# Editing an antibody Fv against a GIY-YIG domain-containing protein

Target, a GIY-YIG domain-containing protein from Bacillota: MINNYKSSHVEKFKKLKAPEKDGFYTYILLCDDGSLYTGWTVNLAKRIDTHNSGSGAKYTSTRVPVDLVYYEEFDNRSEAMSREWHIKKMTREAKEQLITKL

Starting Fv, numbered sequentially along each chain: VH: QVQLVQSGAEVKKPGASVKVSCKGSGYFSAEDQIHWVRQAPGQRLEWIGEILPDDGVTYYNQKFKGRVTLTVDISASTAYMELSSLRSEDTAVYYCARAGSDYYSLYPMDVWGQGTLVTVSS VL: DVVMTQSPLSLPVTPGEPASISCRSSQSLETSFGSVFLNWYLQKPGQSPQLLIYGMSNRYSGVPDRFSGSGSGTDFTLKISRVEAEDVGVYYCMQLFELPYTFGQGTKVEIK

All structures and binding outcomes here are computed predictions, not measurements.

## 1. Heavy-chain Ser101Asn

Is this variant predicted to bind less or more avidly than the starting design?

Result: More avidly. In CDR-H3, serine only grazes target Glu84 and Lys88, whereas asparagine hydrogen-bonds to Glu84. The longer amide probably supplies the reach that serine lacks. This variant becomes the incumbent, the design on which further edits build.

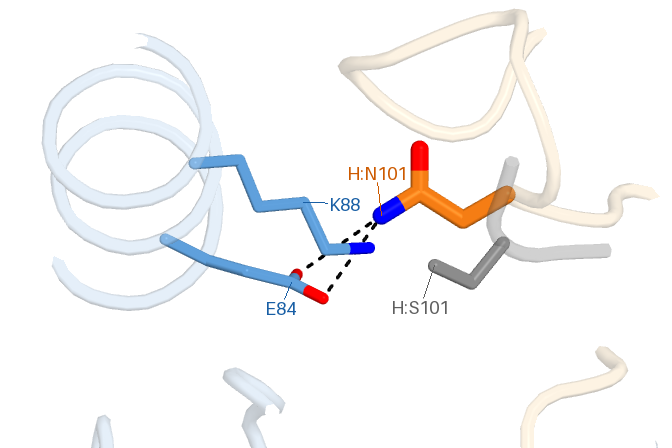
Heavy-chain Ser101Asn, with the old side chain gray, the new one orange, and target Glu84 and Lys88 blue. Only one of the repeated predictions is pictured each time, with dashes for its possible hydrogen bonds; the text goes by what most predictions agree on, which may be fewer bonds.

## 2. Heavy-chain Leu106Met

Is this variant a stronger or weaker predicted binder than the incumbent?

Result: Weaker. Both side chains rest against target Trp85 from CDR-H3, and contacts elsewhere are both gained and lost. Branched leucine may fit the indole better than flexible methionine, though the contacts do not settle this. Leucine stays.

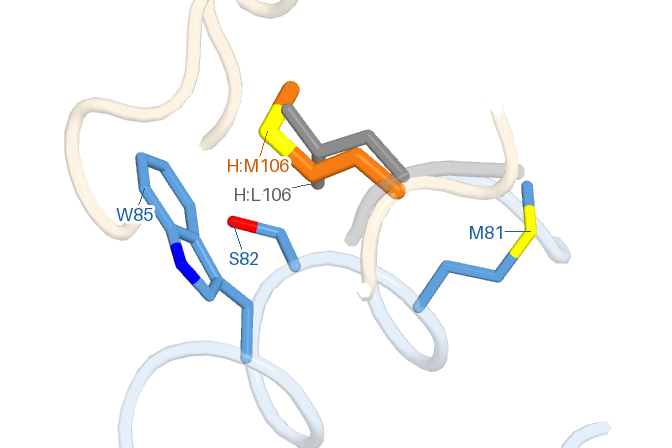
Heavy-chain Leu106Met beside target Met81, Ser82 and Trp85.

## 3. Heavy-chain Ala30Tyr

Should someone ordering this variant expect better or worse binding than the incumbent's?

Result: Worse; predicted binding drops. The CDR-H1 alanine nestles against target Arg47 and Gly56, with a backbone hydrogen bond to Arg47. Tyrosine trades these for packing against target Thr50 and Ser55, and heavy-chain Asp54 loses contacts nearby. The ring seems too bulky here, so alanine stays.

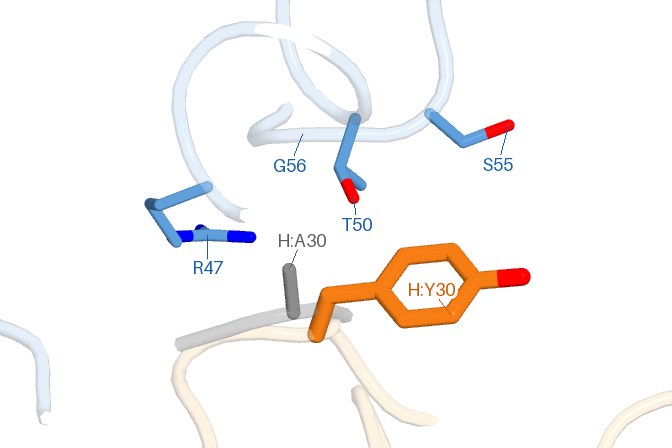
Heavy-chain Ala30Tyr with target Arg47, Thr50, Ser55 and Gly56.

## 4. Light-chain Tyr60Phe

Is this variant expected to bind less or more avidly than the incumbent?

Result: About equally avidly. Neither ring at this CDR-L2 position makes lasting contact with the target, which probably explains why the hydroxyl matters little. The edit is not kept.

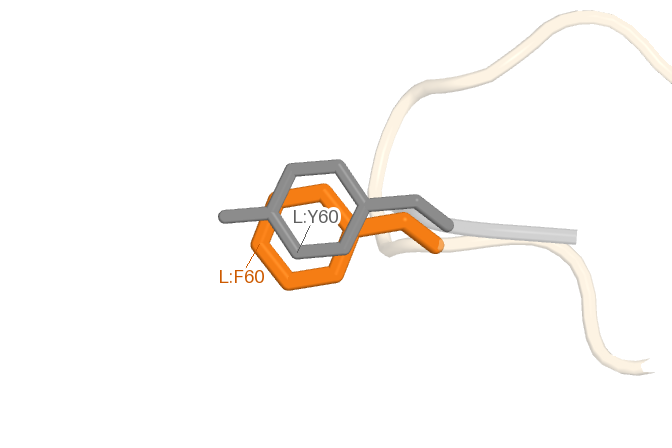
Light-chain Tyr60Phe, with no target residue close enough to draw.

## 5. Light-chain Phe33Thr/Tyr101Glu

Is the modelled binding stronger or weaker than the incumbent's?

Result: Weaker. In CDR-L1, Phe33 lies against target Phe74, Ser82 and Arg83, while threonine offers only a hydrogen bond to Ser82. In CDR-L3, glutamate loses tyrosine's hydrogen bond to target Arg77 and forms no salt bridge, perhaps for lack of reach. Either loss could be responsible, and both edits are dropped.

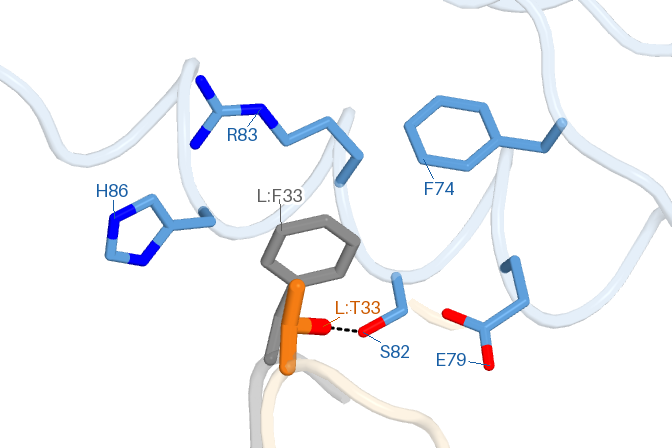
Light-chain Phe33Thr with target Phe74, Ser82 and Arg83.

## 6. Light-chain Ser32Gly/Phe33Met

Is this variant predicted to bind better or worse than the incumbent?

Result: Worse; predicted binding falls. Glycine keeps the backbone hydrogen bond to target Glu79 but loses the one from serine's hydroxyl. Methionine touches target Arg83 and His86, leaving Phe74 and Ser82. A looser CDR-L1 is plausible, but the edits cannot be separated. Neither is kept.

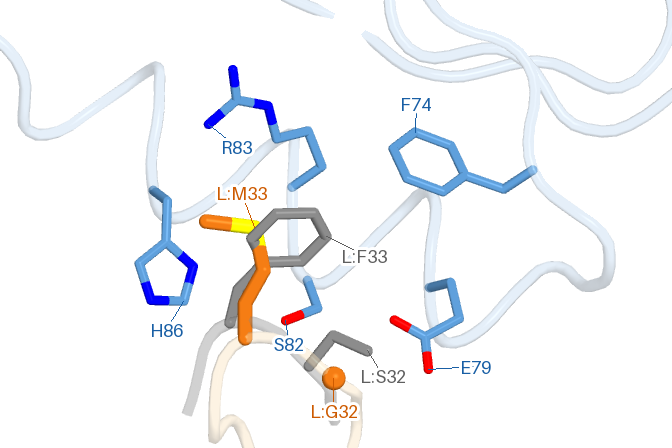
Light-chain Ser32Gly/Phe33Met with target Phe74, Glu79, Arg83 and His86.

## 7. Heavy-chain Leu106Tyr/light-chain Phe33Leu

Does this variant bind less or more avidly than the incumbent in the predictions?

Result: Far less avidly. Tyrosine still meets target Trp85, while the light-chain leucine keeps target Arg83 but exchanges Phe74 and Ser82 for His86. Heavy-chain Ala30, Leu52 and Asp54 also lose contacts, suggesting that the pair shifts how the antibody sits. Both edits are discarded.

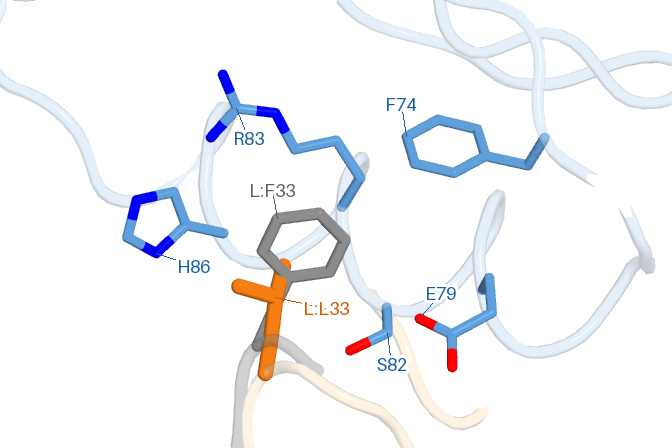
Light-chain Phe33Leu with target Phe74, Ser82, Arg83 and His86.

## 8. Heavy-chain Asp54Glu

Is this variant a stronger or weaker predicted binder than the incumbent?

Result: Neither, about on par with it. Both acids at this CDR-H2 position form a salt bridge with target Arg47 and a hydrogen bond to Thr50. A backbone hydrogen bond to target Lys46 gives way to packing. The extra length appears to add little, and aspartate stays.

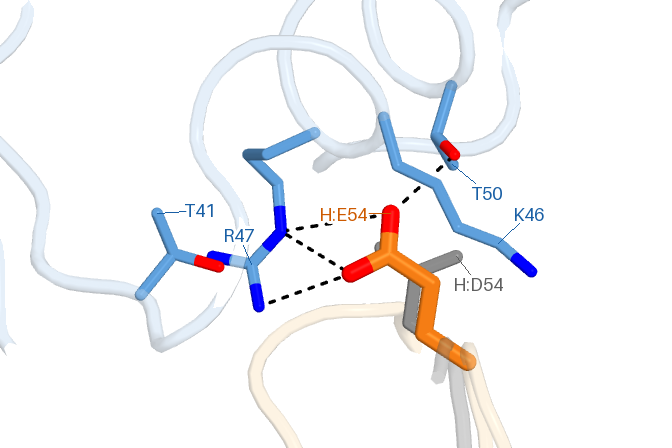
Heavy-chain Asp54Glu with target Lys46, Arg47 and Thr50.

## 9. Heavy-chain Glu50Asp/Tyr59Arg

Should someone ordering this variant expect better or worse binding than the incumbent's?

Result: Better; predicted binding improves. In CDR-H2, the shorter acid preserves the salt bridge to target Arg77. Tyrosine only skims that residue, whereas the new arginine packs against it despite their like charges, and heavy-chain Leu52 now touches it too. Closer packing may outweigh the repulsion, though neither edit can be credited alone. This variant becomes the incumbent.

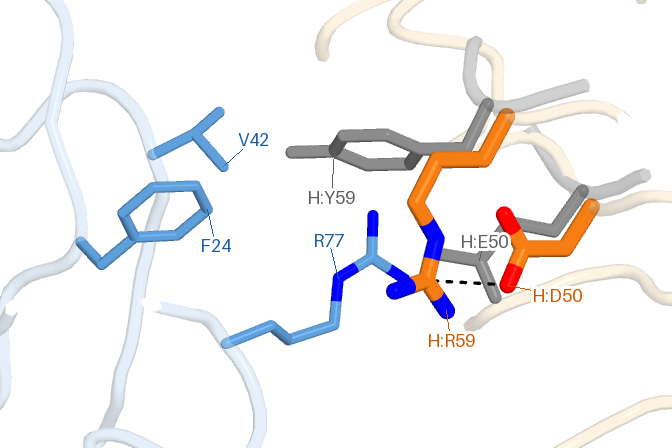
Heavy-chain Glu50Asp/Tyr59Arg with target Phe24, Val42 and Arg77.

## 10. Light-chain Ser35Tyr

Is this variant expected to bind less or more avidly than the incumbent?

Result: About equally avidly. This CDR-L1 position keeps touching target Trp85, while its hydrogen bond to target Ser82 becomes a packing contact. Gain and loss may cancel. Serine stays.

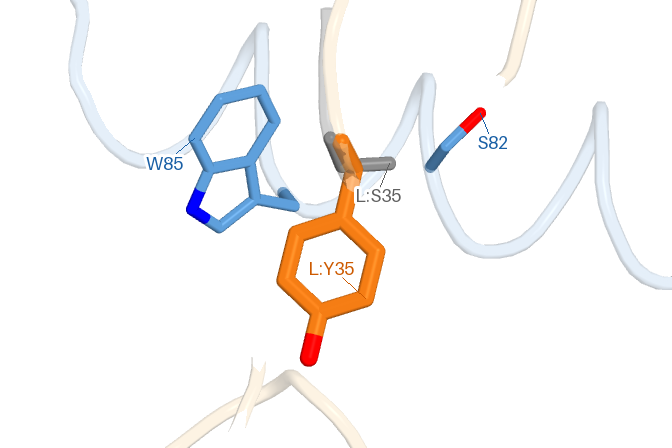
Light-chain Ser35Tyr beside target Ser82 and Trp85.

## 11. Heavy-chain Ser29His/Tyr107Val

Is the modelled binding stronger or weaker than the incumbent's?

Result: Much weaker. In CDR-H3, Tyr107 lies against target Trp40, Met81 and Glu84 and hydrogen-bonds to Glu84; the short valine sustains none of this. In CDR-H1, histidine replaces a hydrogen bond to the target Gly56 backbone with packing against Ala57 and Lys58. Losing tyrosine is the likelier cause, but it is not tested alone. Neither edit is kept.

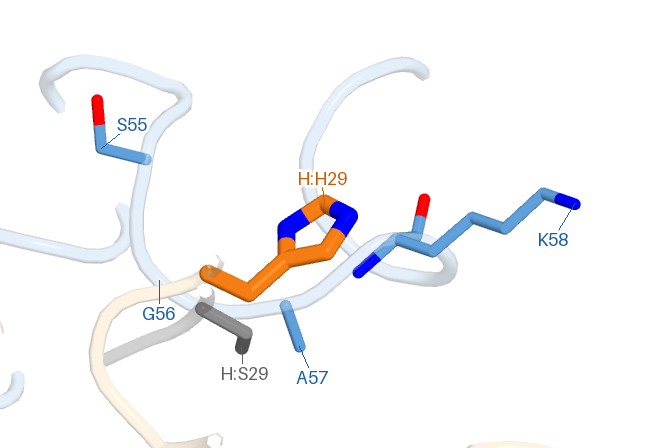
Heavy-chain Ser29His with target Gly56, Ala57 and Lys58.

## 12. Heavy-chain Asp55Glu

Is this variant predicted to bind better or worse than the incumbent?

Result: Better; predicted binding improves. The CDR-H2 glutamate retains contact with target Val42 and the salt bridge to Arg47, and adds a hydrogen bond to Thr41. Its extra methylene probably provides the reach, although contacts also shift elsewhere. This variant becomes the incumbent.

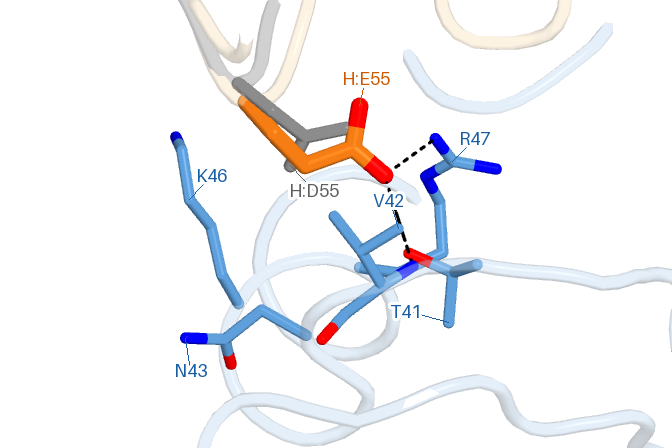
Heavy-chain Asp55Glu with target Thr41, Val42 and Arg47.

## 13. Heavy-chain Tyr104Trp

Does this variant bind less or more avidly than the incumbent in the predictions?

Result: About equally avidly. The CDR-H3 tyrosine leans on target Trp85 and Lys88, while tryptophan finds no consistent partner. That packing apparently contributes little. Tyrosine stays.

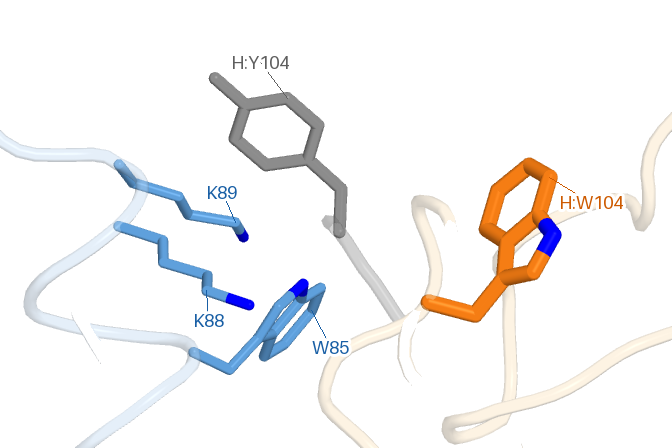
Heavy-chain Tyr104Trp with target Trp85, Lys88 and Lys89.

## 14. Heavy-chain Tyr104Phe/light-chain Phe37Asn

Is this variant a stronger or weaker predicted binder than the incumbent?

Result: Neither, about on par with it. Heavy-chain Phe104 only brushes target Trp85 and Lys88, and the CDR-L1 asparagine gives up packing against target Ser78 and Met81. New contacts, including a hydrogen bond from heavy-chain Gln33 to target Arg77, may compensate. The incumbent stands.

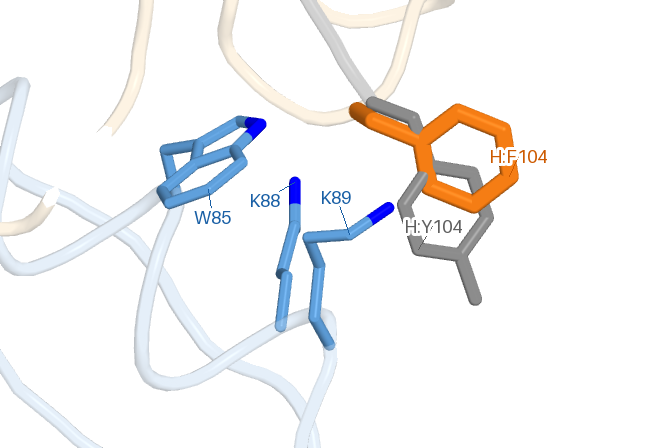
Heavy-chain Tyr104Phe with target Trp85, Lys88 and Lys89.

## 15. Heavy-chain Asp54Glu/light-chain Phe33Leu

Should someone ordering this variant expect better or worse binding than the incumbent's?

Result: Neither; predicted binding is about the same. Glutamate holds target Thr50 but loses the salt bridges to Lys46 and Arg47. Leucine again trades target Phe74 and Ser82 for His86. The contacts do not explain this tolerance, but it hints that heavy-chain Leu106Tyr is the costlier edit in variant 7. Neither edit is kept.

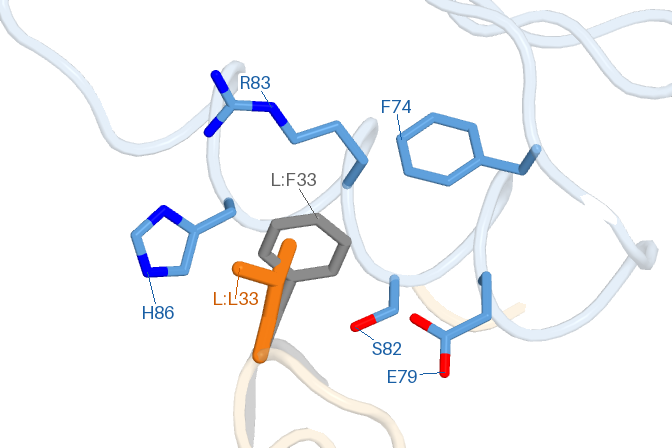
Light-chain Phe33Leu with target Phe74, Ser82, Arg83 and His86.

## 16. Heavy-chain Ser105Phe/light-chain Thr31Arg

Is this variant expected to bind less or more avidly than the incumbent?

Result: Less avidly. In CDR-H3, both serine and phenylalanine merely graze target Trp85. In CDR-L1, arginine gains a salt bridge to target Glu79 and a hydrogen bond to Ser78, but loses threonine's hold on Ser82. Light-chain Phe97 also lets go of target Ser78. Arginine may crowd this spot, though its effect is not isolated. Both edits are dropped.

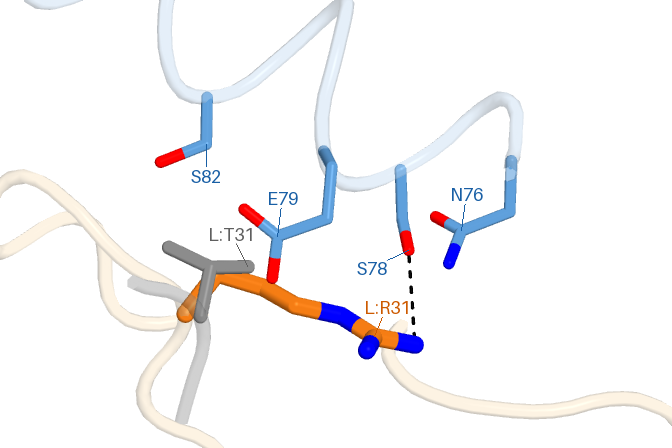
Light-chain Thr31Arg with target Ser78, Glu79 and Ser82.

## The resulting design

The best design is variant 12, carrying heavy-chain Glu50Asp/Asp55Glu/Tyr59Arg/Ser101Asn and an unchanged light chain. It is predicted to bind far better than the start, and its interface is modelled with confidence.

Its sequence: VH: QVQLVQSGAEVKKPGASVKVSCKGSGYFSAEDQIHWVRQAPGQRLEWIGDILPDEGVTRYNQKFKGRVTLTVDISASTAYMELSSLRSEDTAVYYCARAGNDYYSLYPMDVWGQGTLVTVSS VL: DVVMTQSPLSLPVTPGEPASISCRSSQSLETSFGSVFLNWYLQKPGQSPQLLIYGMSNRYSGVPDRFSGSGSGTDFTLKISRVEAEDVGVYYCMQLFELPYTFGQGTKVEIK

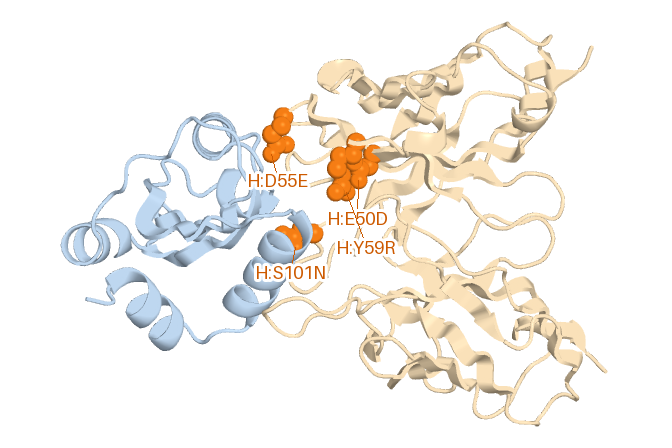
The whole final complex, with the target pale blue, the binder pale orange and the edited side chains as orange spheres.

## What this target wants from a binder

The predictions favor an acidic CDR-H2 facing the target's basic residues. Heavy-chain position 55 prefers glutamate, which reaches target Thr41 while pairing with Arg47, and position 54 accepts either acid. Around target Arg77, heavy-chain Asp50 and Arg59 are favored as a pair.

Along the target helix bearing Glu84 and Trp85, the predictions favor an amide at heavy-chain 101, leucine at 106 and probably tyrosine's ring and hydroxyl at 107. Heavy-chain 104 tolerates other aromatics. Near target Glu79 and Ser82, paired edits suggest keeping small hydroxyl residues at light-chain 31 and 32, with phenylalanine or possibly leucine at 33.

The predictions discourage a bulky ring at heavy-chain 30, methionine or tyrosine at 106, and a short side chain at 107. The favored edits largely keep existing partners and adjust how a side chain reaches them.